# Fitting an antibody Fv to an Actinomycetota transcriptional regulator

The binder covers a surface of short helices and loops on a transcriptional regulator from Actinomycetota, where prolines and other nonpolar residues lie among exposed arginines. All structures and binding effects here are model predictions, and experiments might show otherwise.

Target sequence: MFDTDQYWVQAAPFRALVARFLDLTGLPWPLIARHAGVPPAVVHRLLYGRDGRAPGRIPSDCARRLLAVDETQLVRLARDRYR

Starting design: VH: EVQLQESGAELMKPGASVKISCKATGYTFKDYLMEWIKQRPGHSLEWIGEIYIGYGIPYYNEKVKGKVTFTADASSNTAYMQLSSLTSEDSAVYYCARDDDDSTYWGQGTTLTVSS VL: DIELTQSPATLSVTPGDSVSLSCRASQSVYGYLHWYQQKSHESPRLLIKYADELESGIPSRFSGSGSGTDFTLSINSVETEDFGVYFCQQEYGLSYTFGGGTKLDIK

Here is the predicted structure of the unmutated complex.
């Protein structure tokens, strides 16, 4: 059970995943972060980096939470916000 | 130059409400979040929560639910924190802060004293 | 909440000494740990973000290290302007928390 340890994973797929959530829904990134149960600091650094440099890795816990996001629920959330 | 100017010291009685302001200058107010932090004398810093100004979305520390309300007025570039049902545990210095990955700015702090 | 335990509570040194301040988290915060300095009657000042990334304008005698649960702030050759209280803060939990602080006093 080597996957239960806290470890880093490559960030690029998850940057693309969050970007897709933004494009699909038009939701503010802080809402996406809170909906996924991922700390806003992790999502912000993932999207915008620091000093223009994107992180190469993110925490495995956050990656799992992002993968668990149901895009249908995000679309529904966007519809309710913009009604 | 980025500056966060907080309202002046407050002396309040138990059970009252108070509204602390934080006026932002030197940047586009709505593009950033605003943090609120409490520090009781002789104690560490305690995160109260944050407001995403441009989205109008507050998030509160679970420990302050029902006590604190964040608002913002974009026309005056001012964020507000209201504390209700004041007790002596609310006596503290309250800071606003704008924090992003590239820079951080803090207000000068607002001292709140709650005494009978 | 993620608890941060700082040690020692107080550290008395002479200018020119080098010191290390400890911050231990109750669970992993990965690298989402920041260090602040607070002088008497002043607002906190960010020194280091993400465990080891020195903030612009902060002297290079400050450095940070660690990941997971154990973090260290180091000051090489303490100067008189460095006396004050140092706090660590984590930004990995959904609620941010600060350590209890380490007071750096002149001996």
């Amino acid at each position: 059970m080597f996957d239960t340890d806290q470890y880093w994973v490559q960030a690029a797929p998850f940057r693309a995943l969050v970007a897709r959530f933004l494009d699909l829904t038009g939701l503010p990134w802080p809402l996406i972060a809170r909906h996924a149960g991922v700390p806003p600091a992790v999502v912000h650094r993932l999207l915008y980096g620091r000093d223009g440099r994107a992180p190469g890795r993110i925490p495995s816990d956050c990656a799992r939470r992002l993968l668990a996001v149901d895009e249908t629920q995000l679309v529904r959330l966007a519809r309710d916000r913009y009604r | 130059e980025v500056q966060l100017q907080e309202s002046g010291a407050e002396l309040m009685k138990p059970g009252a409400s108070v509204k602390i302001s934080c006026k932002a200058t030197g940047y586009t107010f709505k593009d950033y979040l605003m943090e609120w932090i409490k520090q009781r004398p002789g104690h560490s810093l305690e995160w109260i929560g944050e407001i995403y100004i441009g989205y109008g979305i507050p998030y509160y520390n679970e420990k302050v639910k029902g006590k604190v309300t964040f608002t913002a007025d974009a026309s005056s570039n001012t964020a507000y924190m209201q504390l209700s049902s004041l007790t002596s545990e609310d006596s503290a210095v309250y800071y606003c802060a704008r924090d992003d990955d590239d820079s951080t700015y803090w207000g000068q702090g607002t001292t709140l004293t709650v005494s009978s | 909440d993620i608890e941060l335990t700082q040690s020692p509570a107080t550290l008395s040194v002479t200018p020119g000494d080098s010191v290390s301040l400890s911050c231990r988290a109750s669970q992993s915060v990965y690298g989402y740990l920041h260090w602040y300095q607070q002088k008497s009657h002043e607002s906190p000042r960010l020194l280091i973000k993400y465990a080891d990334e020195l903030e612009s304008g902060i002297p290079s005698r400050f450095s940070g290290s660690g990941s997971g649960t154990d973090f260290t702030l180091s000051i090489n050759s303490v100067e008189t302007e460095d006396f004050g209280v140092y706090f660590c803060q984590q930004e990995y939990g959904l609620s941010y928390t600060f350590g209890g602080g380490t007071k750096l006093d002149i001996k």

Residues marked HC (heavy chain) or LC (light chain) belong to the binder, and unmarked residues to the target. Numbering is sequential along each chain.

In the starting design, HC CDR-H2 lies against the stretch from Pro28 to Arg34, and CDR-H3 reaches His44, Arg50 and Asp51. The LC loops cover Gln6, Trp8, Pro59 and the helix bearing Ala41 and Arg45. This design is the first lead, and each step modifies the current lead.

## Step 1: LC Y30W + G31P

In CDR-L1, LC Tyr30 rests against Gln6, Trp8 and Pro59 and hydrogen-bonds to Asp61, while LC Gly31 grazes Trp8. Modeling suggests that, upon these substitutions, the binder loses much of its affinity. The variant cannot be placed on the target with confidence. A larger ring beside a rigid proline may distort the loop, though either could be responsible.

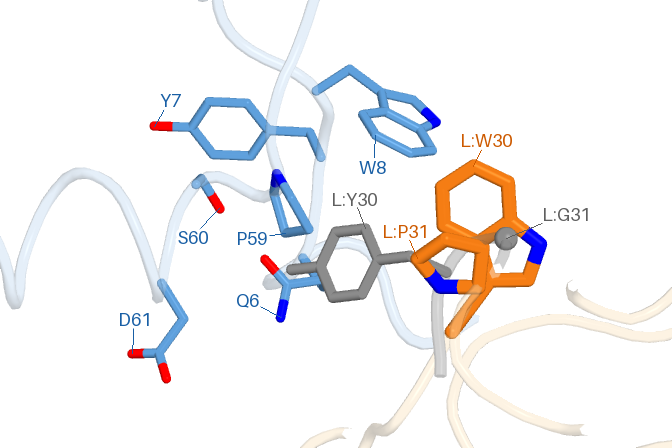
LC Y30W + G31P near Gln6, Trp8, Pro59 and Asp61, with old side chains gray, new ones orange and target residues blue. In every panel, a dashed line is a polar contact in that particular model; only those that persist from model to model count as bonds in the text.

## Step 2: HC F29S + D101G

HC Phe29 has no steady target contact. HC Asp101, in CDR-H3, hydrogen-bonds to His44 and, through its backbone, to Arg50. The variant is predicted to be a far better binder and becomes the current lead.

HC Ser29 also stays off the target, and HC Gly101 only brushes His44 and Arg50. However, HC Asp102 gains a backbone hydrogen bond to Arg50, HC Leu33 meets Pro40, and LC Tyr30 bonds to the Tyr7 backbone. Glycine may let CDR-H3 settle more comfortably, but an indirect effect of HC Ser29 cannot be excluded.

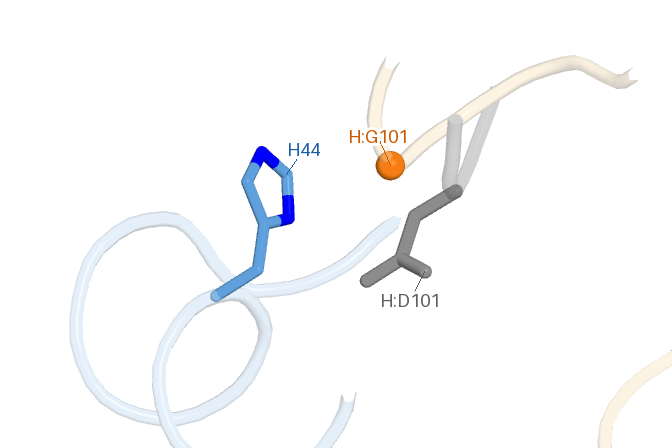
HC D101G beside His44, with the old binder laid onto the new pose.

## Step 3: LC G93H + L94T

In CDR-L3, LC Gly93 skims Pro39. LC Leu94 lies against Gly37, Val38 and Pro39, and its backbone hydrogen-bonds to Arg34. The variant's predicted engagement with the target fades, so the lead is kept. Neither new residue makes steady contact. Threonine may be too short to cover this nonpolar patch, or losing glycine may reshape the turn.

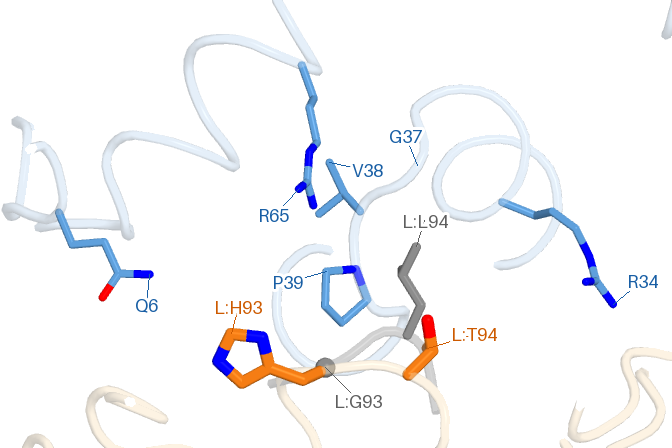
LC G93H + L94T near Arg34, Gly37, Val38 and Pro39.

## Step 4: HC Y55R + LC S28T

HC Tyr55, in CDR-H2, leans on Pro28, and LC Ser28 lightly touches Gln6. After these substitutions, the binder is expected to show about the same affinity as the current lead, which stays. HC Arg55 keeps the Pro28 contact and bonds to the Gly26 backbone, while LC Thr28 sits against Gln6. Losses elsewhere, at Arg81 and Pro39, may offset these gains.

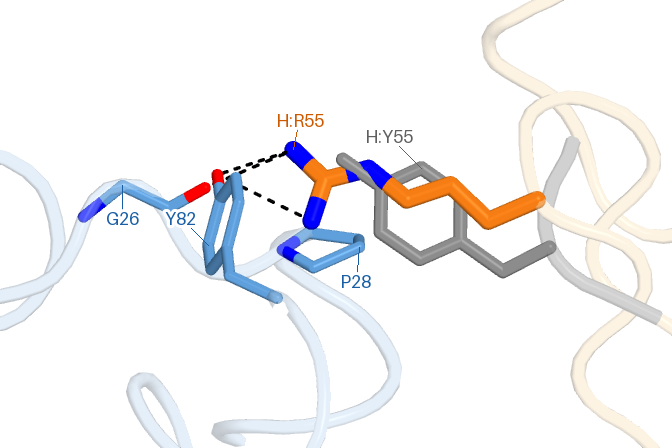
HC Y55R near Gly26, Pro28 and Tyr82.

## Step 5: HC Y55F + LC Y92M

HC Tyr55 contacts Pro28, and LC Tyr92, in CDR-L3, covers Pro59 and Cys62. Modeling suggests that the binder roughly retains its affinity, and the pair is not adopted. HC Phe55 touches Pro28 and Tyr82, while LC Met92 preserves the tyrosine's contacts. Nonpolar bulk seems to matter more than a hydroxyl at these sites.

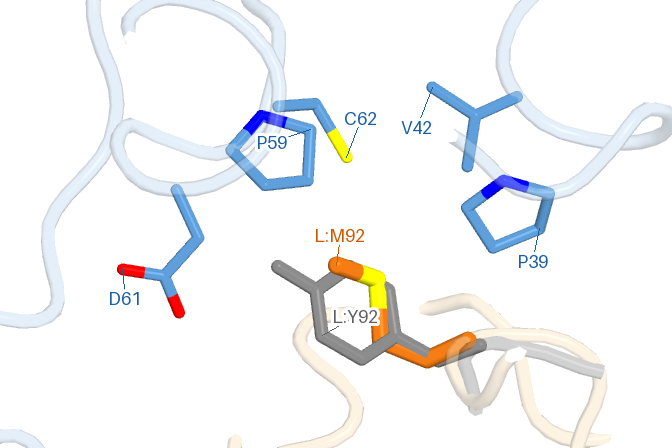
LC Y92M near Val42, Pro59 and Cys62.

## Step 6: HC I57L + S103G + LC Y30M

HC Ile57 touches Leu31 and Arg81, while HC Ser103 has no steady partner. LC Tyr30 lies along Gln6, Tyr7, Trp8 and Pro59 and bonds to the Tyr7 backbone. The variant is a better binder in the predictions and becomes the current lead.

LC Met30 covers the same patch without the hydrogen bond, HC Leu57 keeps only Leu31, and HC Gly103 grazes Arg50. Elsewhere, HC Asp99 takes up a salt bridge with Arg50 as LC Glu53 loses one, HC Gly101 pairs backbones with Asp51, and HC Asp31 bonds to Tyr48. A more flexible CDR-H3 could explain this rearrangement, but no substitution can be credited alone.

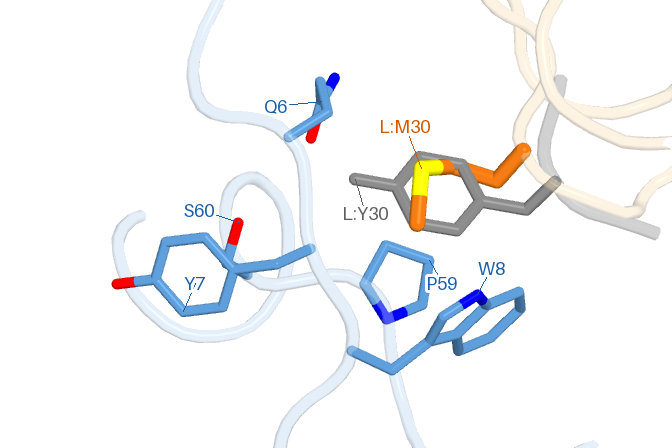
LC Y30M against Gln6, Tyr7, Trp8 and Pro59.

## Step 7: HC L57I + LC Y32I + Y96A

HC Leu57 touches Leu31. LC Tyr32 spans Trp8, Val42, Arg45 and Pro59, and LC Tyr96 hydrogen-bonds to the Ala41 backbone. The variant's modeled engagement falls sharply, and it is set aside. HC Ile57 still meets Leu31, but LC Ile32 reaches only Val42 and LC Ala96 loses contact. Shortening the tyrosines probably leaves gaps around the Ala41 helix.

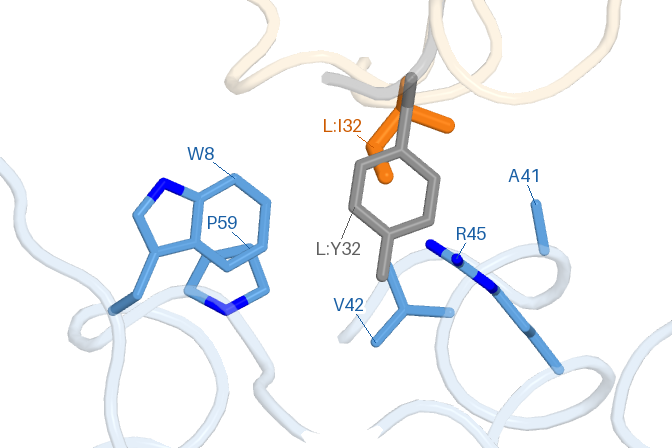
LC Y32I among Trp8, Val42, Arg45 and Pro59.

## Step 8: HC T104I + LC M30Y

HC Thr104, in CDR-H3, hydrogen-bonds to Arg50, and LC Met30 covers Gln6, Tyr7, Trp8 and Pro59. After these substitutions, the binder is predicted to lose affinity relative to the current lead, which stands. HC Ile104 has no hydroxyl to offer Arg50, and LC Tyr30 misses Gln6. The HC Asp99 salt bridge and the backbone bond to Asp51 also vanish, suggesting a loosened CDR-H3.

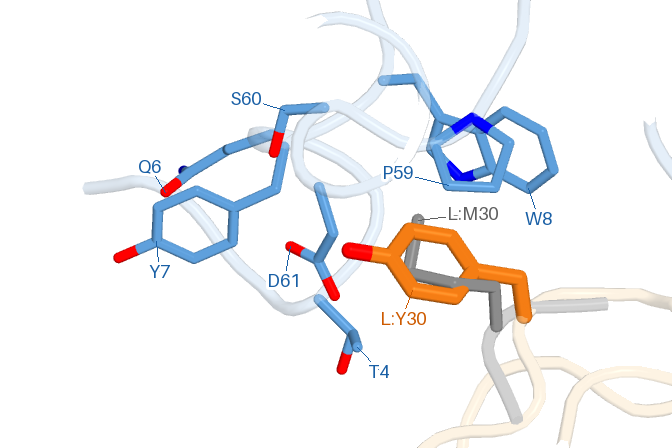
LC M30Y near Gln6, Tyr7, Trp8 and Pro59.

## Step 9: HC T104I + LC M30Y + E91D

The same pair, replacing the Arg50 partner and the methionine over Trp8, is joined by a change at LC Glu91, which touches Ala41. Modeling suggests that the binder again loses affinity, so the lead is unchanged. LC Asp91 keeps Ala41 and LC Tyr30 reaches Gln6, yet the same CDR-H3 bonds are missing. The shorter acid apparently does not compensate.

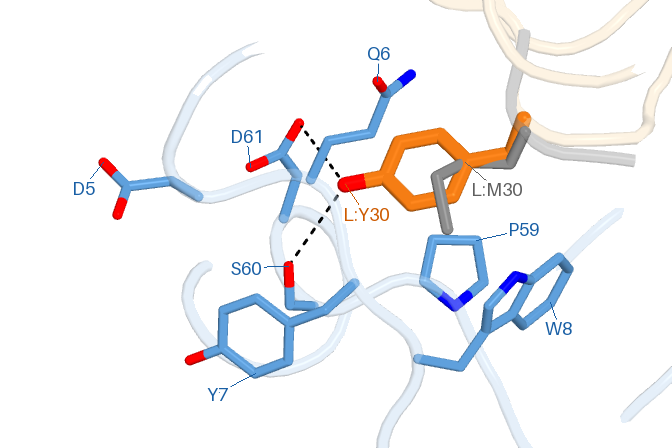
LC M30Y beside Gln6, Tyr7, Trp8 and Pro59.

## Step 10: HC K30R + LC E91D

HC Lys30, in CDR-H1, has no steady contact, and LC Glu91 meets Ala41. The variant is computed to be about as good a binder as the current lead and does not replace it. HC Arg30 remains off the target, and LC Asp91 still touches Ala41. Both substitutions preserve charge, which may explain the tolerance.

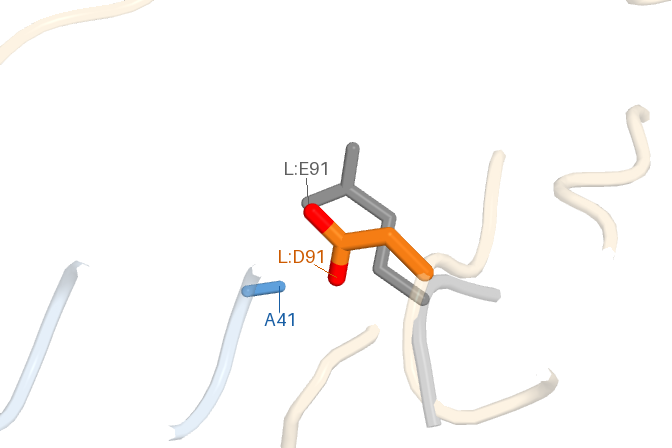
LC E91D beside Ala41.

## Step 11: HC L33K + LC M30Y + E91D

HC Leu33 rests on Trp29 and Pro30, LC Met30 on the Trp8 patch, and LC Glu91 on Ala41. Predicted engagement remains roughly steady, and the lead stays. HC Lys33 loses contact, LC Tyr30 covers the same patch, and LC Asp91 merely brushes Pro39 and Ala41. HC Tyr55 and HC Leu57 pick up Pro30 and Pro28, respectively, but CDR-H3 loses bonds seen in the lead, so the contacts do not readily explain the tie.

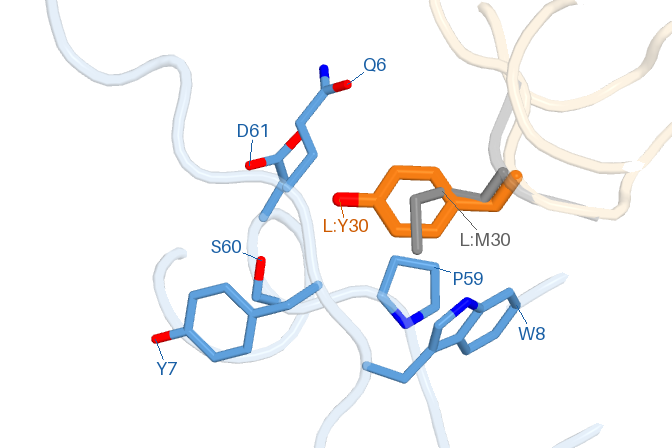
LC M30Y over Gln6, Tyr7, Trp8 and Pro59.

## Step 12: LC M30Y + Y96R

LC Met30 lies over the Trp8 patch, and LC Tyr96 bonds to the Ala41 backbone. After these substitutions, the binder is expected to show lower affinity, and the variant is dropped. LC Arg96 finds no steady partner, LC Tyr30 misses Gln6, and HC Asp99 and HC Thr104 release Arg50. Added positive charge may suit this arginine-rich surface poorly.

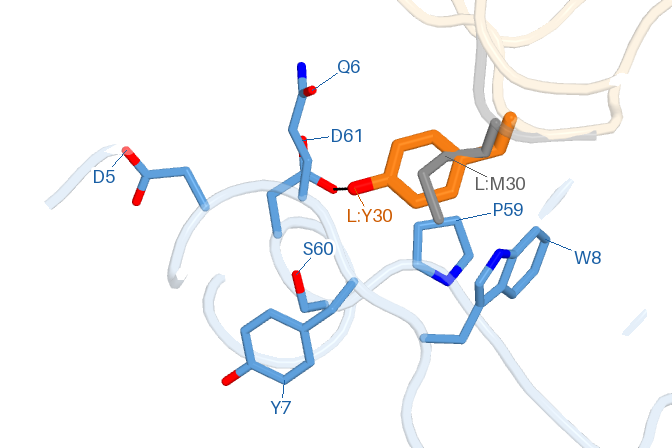
LC M30Y next to Gln6, Tyr7, Trp8 and Pro59.

## Step 13: HC G101V + LC Y32H + Y96T

HC Gly101 pairs backbones with Asp51, LC Tyr32 bridges Trp8 and the Ala41 helix, and LC Tyr96 bonds to the Ala41 backbone. Modeling suggests a large loss of affinity, and the lead is retained. No reliable binding arrangement emerges. Valine may constrain CDR-H3, and the tyrosines replaced are those also changed in step 7, which hints that at least one is important.

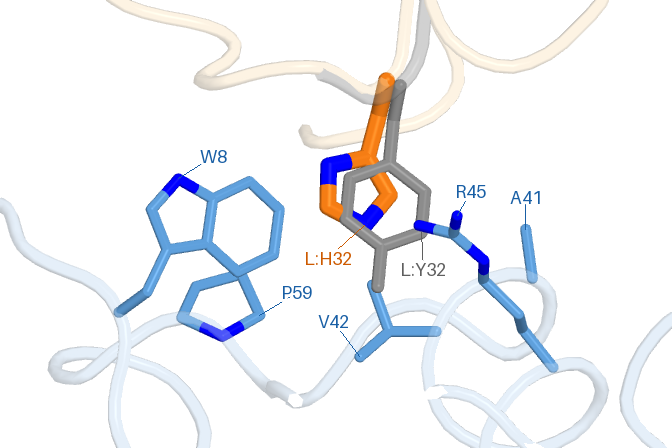
LC Y32H near Trp8, Val42, Arg45 and Pro59, with the variant laid onto the earlier design's pose.

## Step 14: HC D31G + Y55L + LC M30F

HC Asp31 hydrogen-bonds to Trp29 and Tyr48, HC Tyr55 touches Pro28 and Tyr82, and LC Met30 covers the Trp8 patch. The variant is predicted to be a far worse binder than the current lead and is discarded. HC Gly31 makes no steady contact, HC Leu55 keeps only Pro28, and LC Phe30 preserves the methionine's contacts. Losing the aspartate's bonds is a plausible cause, although LC Tyr32 and LC Tyr92 also shed contacts.

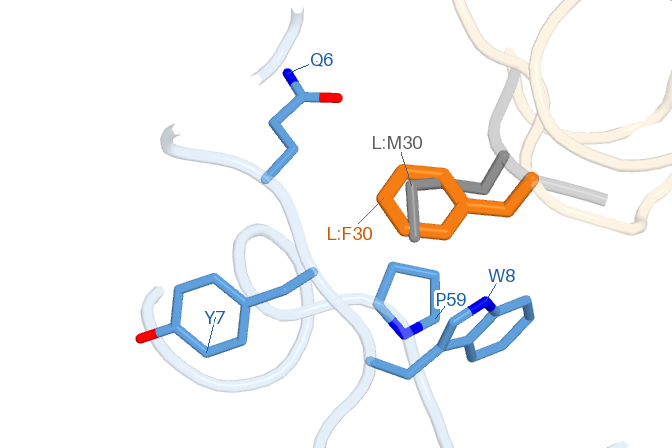
LC M30F against Gln6, Tyr7, Trp8 and Pro59.

## Step 15: HC Y52S + L57V + G103E

HC Tyr52 lies against Pro28 and Pro30, HC Leu57 meets Leu31, and HC Gly103 skims Arg50. Modeled engagement drops steeply, so the lead remains. HC Ser52 only grazes Pro30, while HC Val57 retains Leu31. HC Glu103 forms no salt bridge, and HC Asp99 and HC Thr104 lose Arg50. Uncovering the prolines and disturbing CDR-H3 may both contribute.

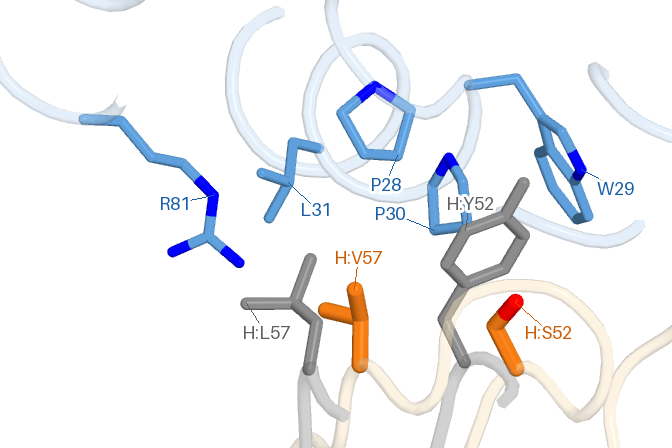
HC Y52S + L57V near Pro28, Pro30 and Leu31.

## Step 16: HC M34I + LC M30Y

HC Met34 has no steady target contact, whereas LC Met30 covers the Trp8 patch. After these substitutions, predicted affinity falls below that of the current lead, which is kept. HC Ile34 stays off the target. LC Tyr30 adds a bond to the Tyr7 backbone, but LC Tyr32 loses Trp8 and LC Tyr92 loses its bond to Gln6. The ring may displace its neighbors, though HC Ile34 could act indirectly.

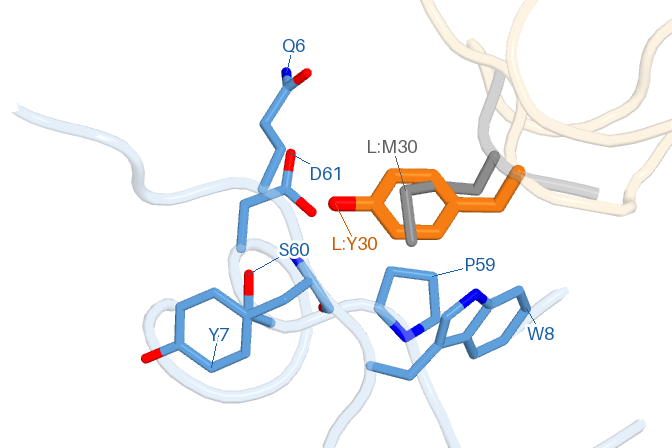
LC M30Y alongside Gln6, Tyr7, Trp8 and Pro59.

## Step 17: HC D102R + LC M30L

HC Asp102 sits near the like-charged Asp51, and LC Met30 touches Gln6, Tyr7, Trp8 and Pro59. Modeling suggests that the binder loses a great deal of affinity, and the pair is rejected. HC Arg102 only brushes Asp51, forming no salt bridge, and LC Leu30 loses Tyr7. These small changes hardly explain the drop, although repulsion from nearby Arg50 is possible.

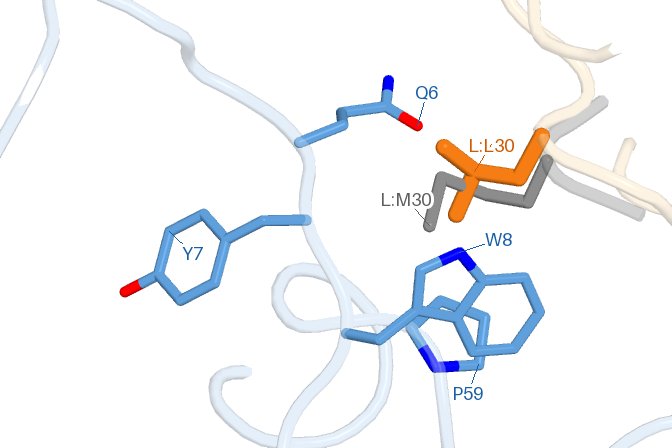
LC M30L near Gln6, Tyr7, Trp8 and Pro59.

## Step 18: HC G101D + G103S + LC M30Y

HC Gly101 bonds to the Asp51 backbone, HC Gly103 grazes Arg50, and LC Met30 covers the Trp8 patch. With their starting residues restored, the variant is a worse predicted binder than the current lead, which stays. HC Asp101 keeps the backbone bond and adds one to His44, HC Ser103 still grazes Arg50, and LC Tyr30 bonds to Ser60, while LC Tyr92 loses its bond to Gln6. The new bonds apparently do not make up for replacing the glycines and methionine together.

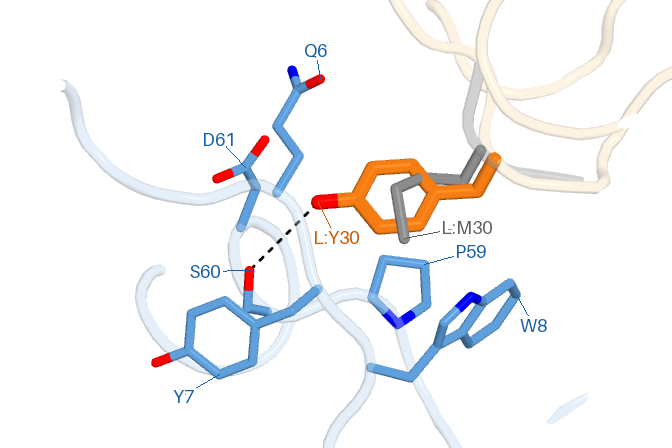
LC M30Y near Gln6, Trp8, Pro59 and Ser60.

## The final design

The best design is the lead from step 6, carrying HC F29S + I57L + D101G + S103G and LC Y30M. Its interface is modeled with confidence, and it is predicted to bind far better than the start.

Final sequence: VH: EVQLQESGAELMKPGASVKISCKATGYTSKDYLMEWIKQRPGHSLEWIGEIYIGYGLPYYNEKVKGKVTFTADASSNTAYMQLSSLTSEDSAVYYCARDDGDGTYWGQGTTLTVSS VL: DIELTQSPATLSVTPGDSVSLSCRASQSVMGYLHWYQQKSHESPRLLIKYADELESGIPSRFSGSGSGTDFTLSINSVETEDFGVYFCQQEYGLSYTFGGGTKLDIK

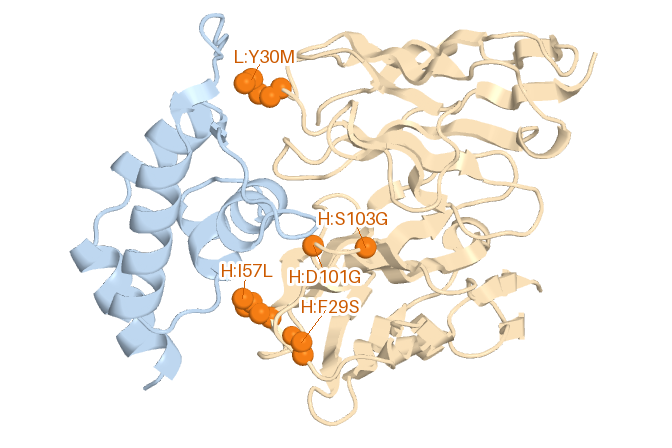
The final complex, with the target pale blue, the binder pale orange and side chains that differ from the start as orange spheres.

## What this target wants from a binder

The predictions favor acidic partners for the target's arginines: HC Glu50 for Arg34, LC Glu53 for Arg45, and HC Asp99 and LC Glu55 for Arg50. They also favor hydrogen-bonding side chains at HC Asp31, HC Thr104 and LC Tyr96. In CDR-H3, the preferred design has glycines at HC positions 101 and 103, which may help the loop follow Arg50 and Asp51.

The nonpolar patches appear to need broad cover, with HC Tyr52 over Pro28 and Pro30, LC Tyr32 between Trp8 and Val42, and LC Leu94 against Pro39. Flexible methionine is favored at LC position 30, where no variant carrying a ring or leucine improves on it. HC position 55 and LC positions 91 and 92 accept some variation.

The predictions discourage shrinking HC Tyr52, LC Tyr32 or LC Tyr96, crowding or stiffening CDR-L1, and placing arginine at HC position 102 or LC position 96. Because substitutions are tested in groups, each of these preferences is an inference, and an added hydrogen bond alone does not ensure a predicted gain.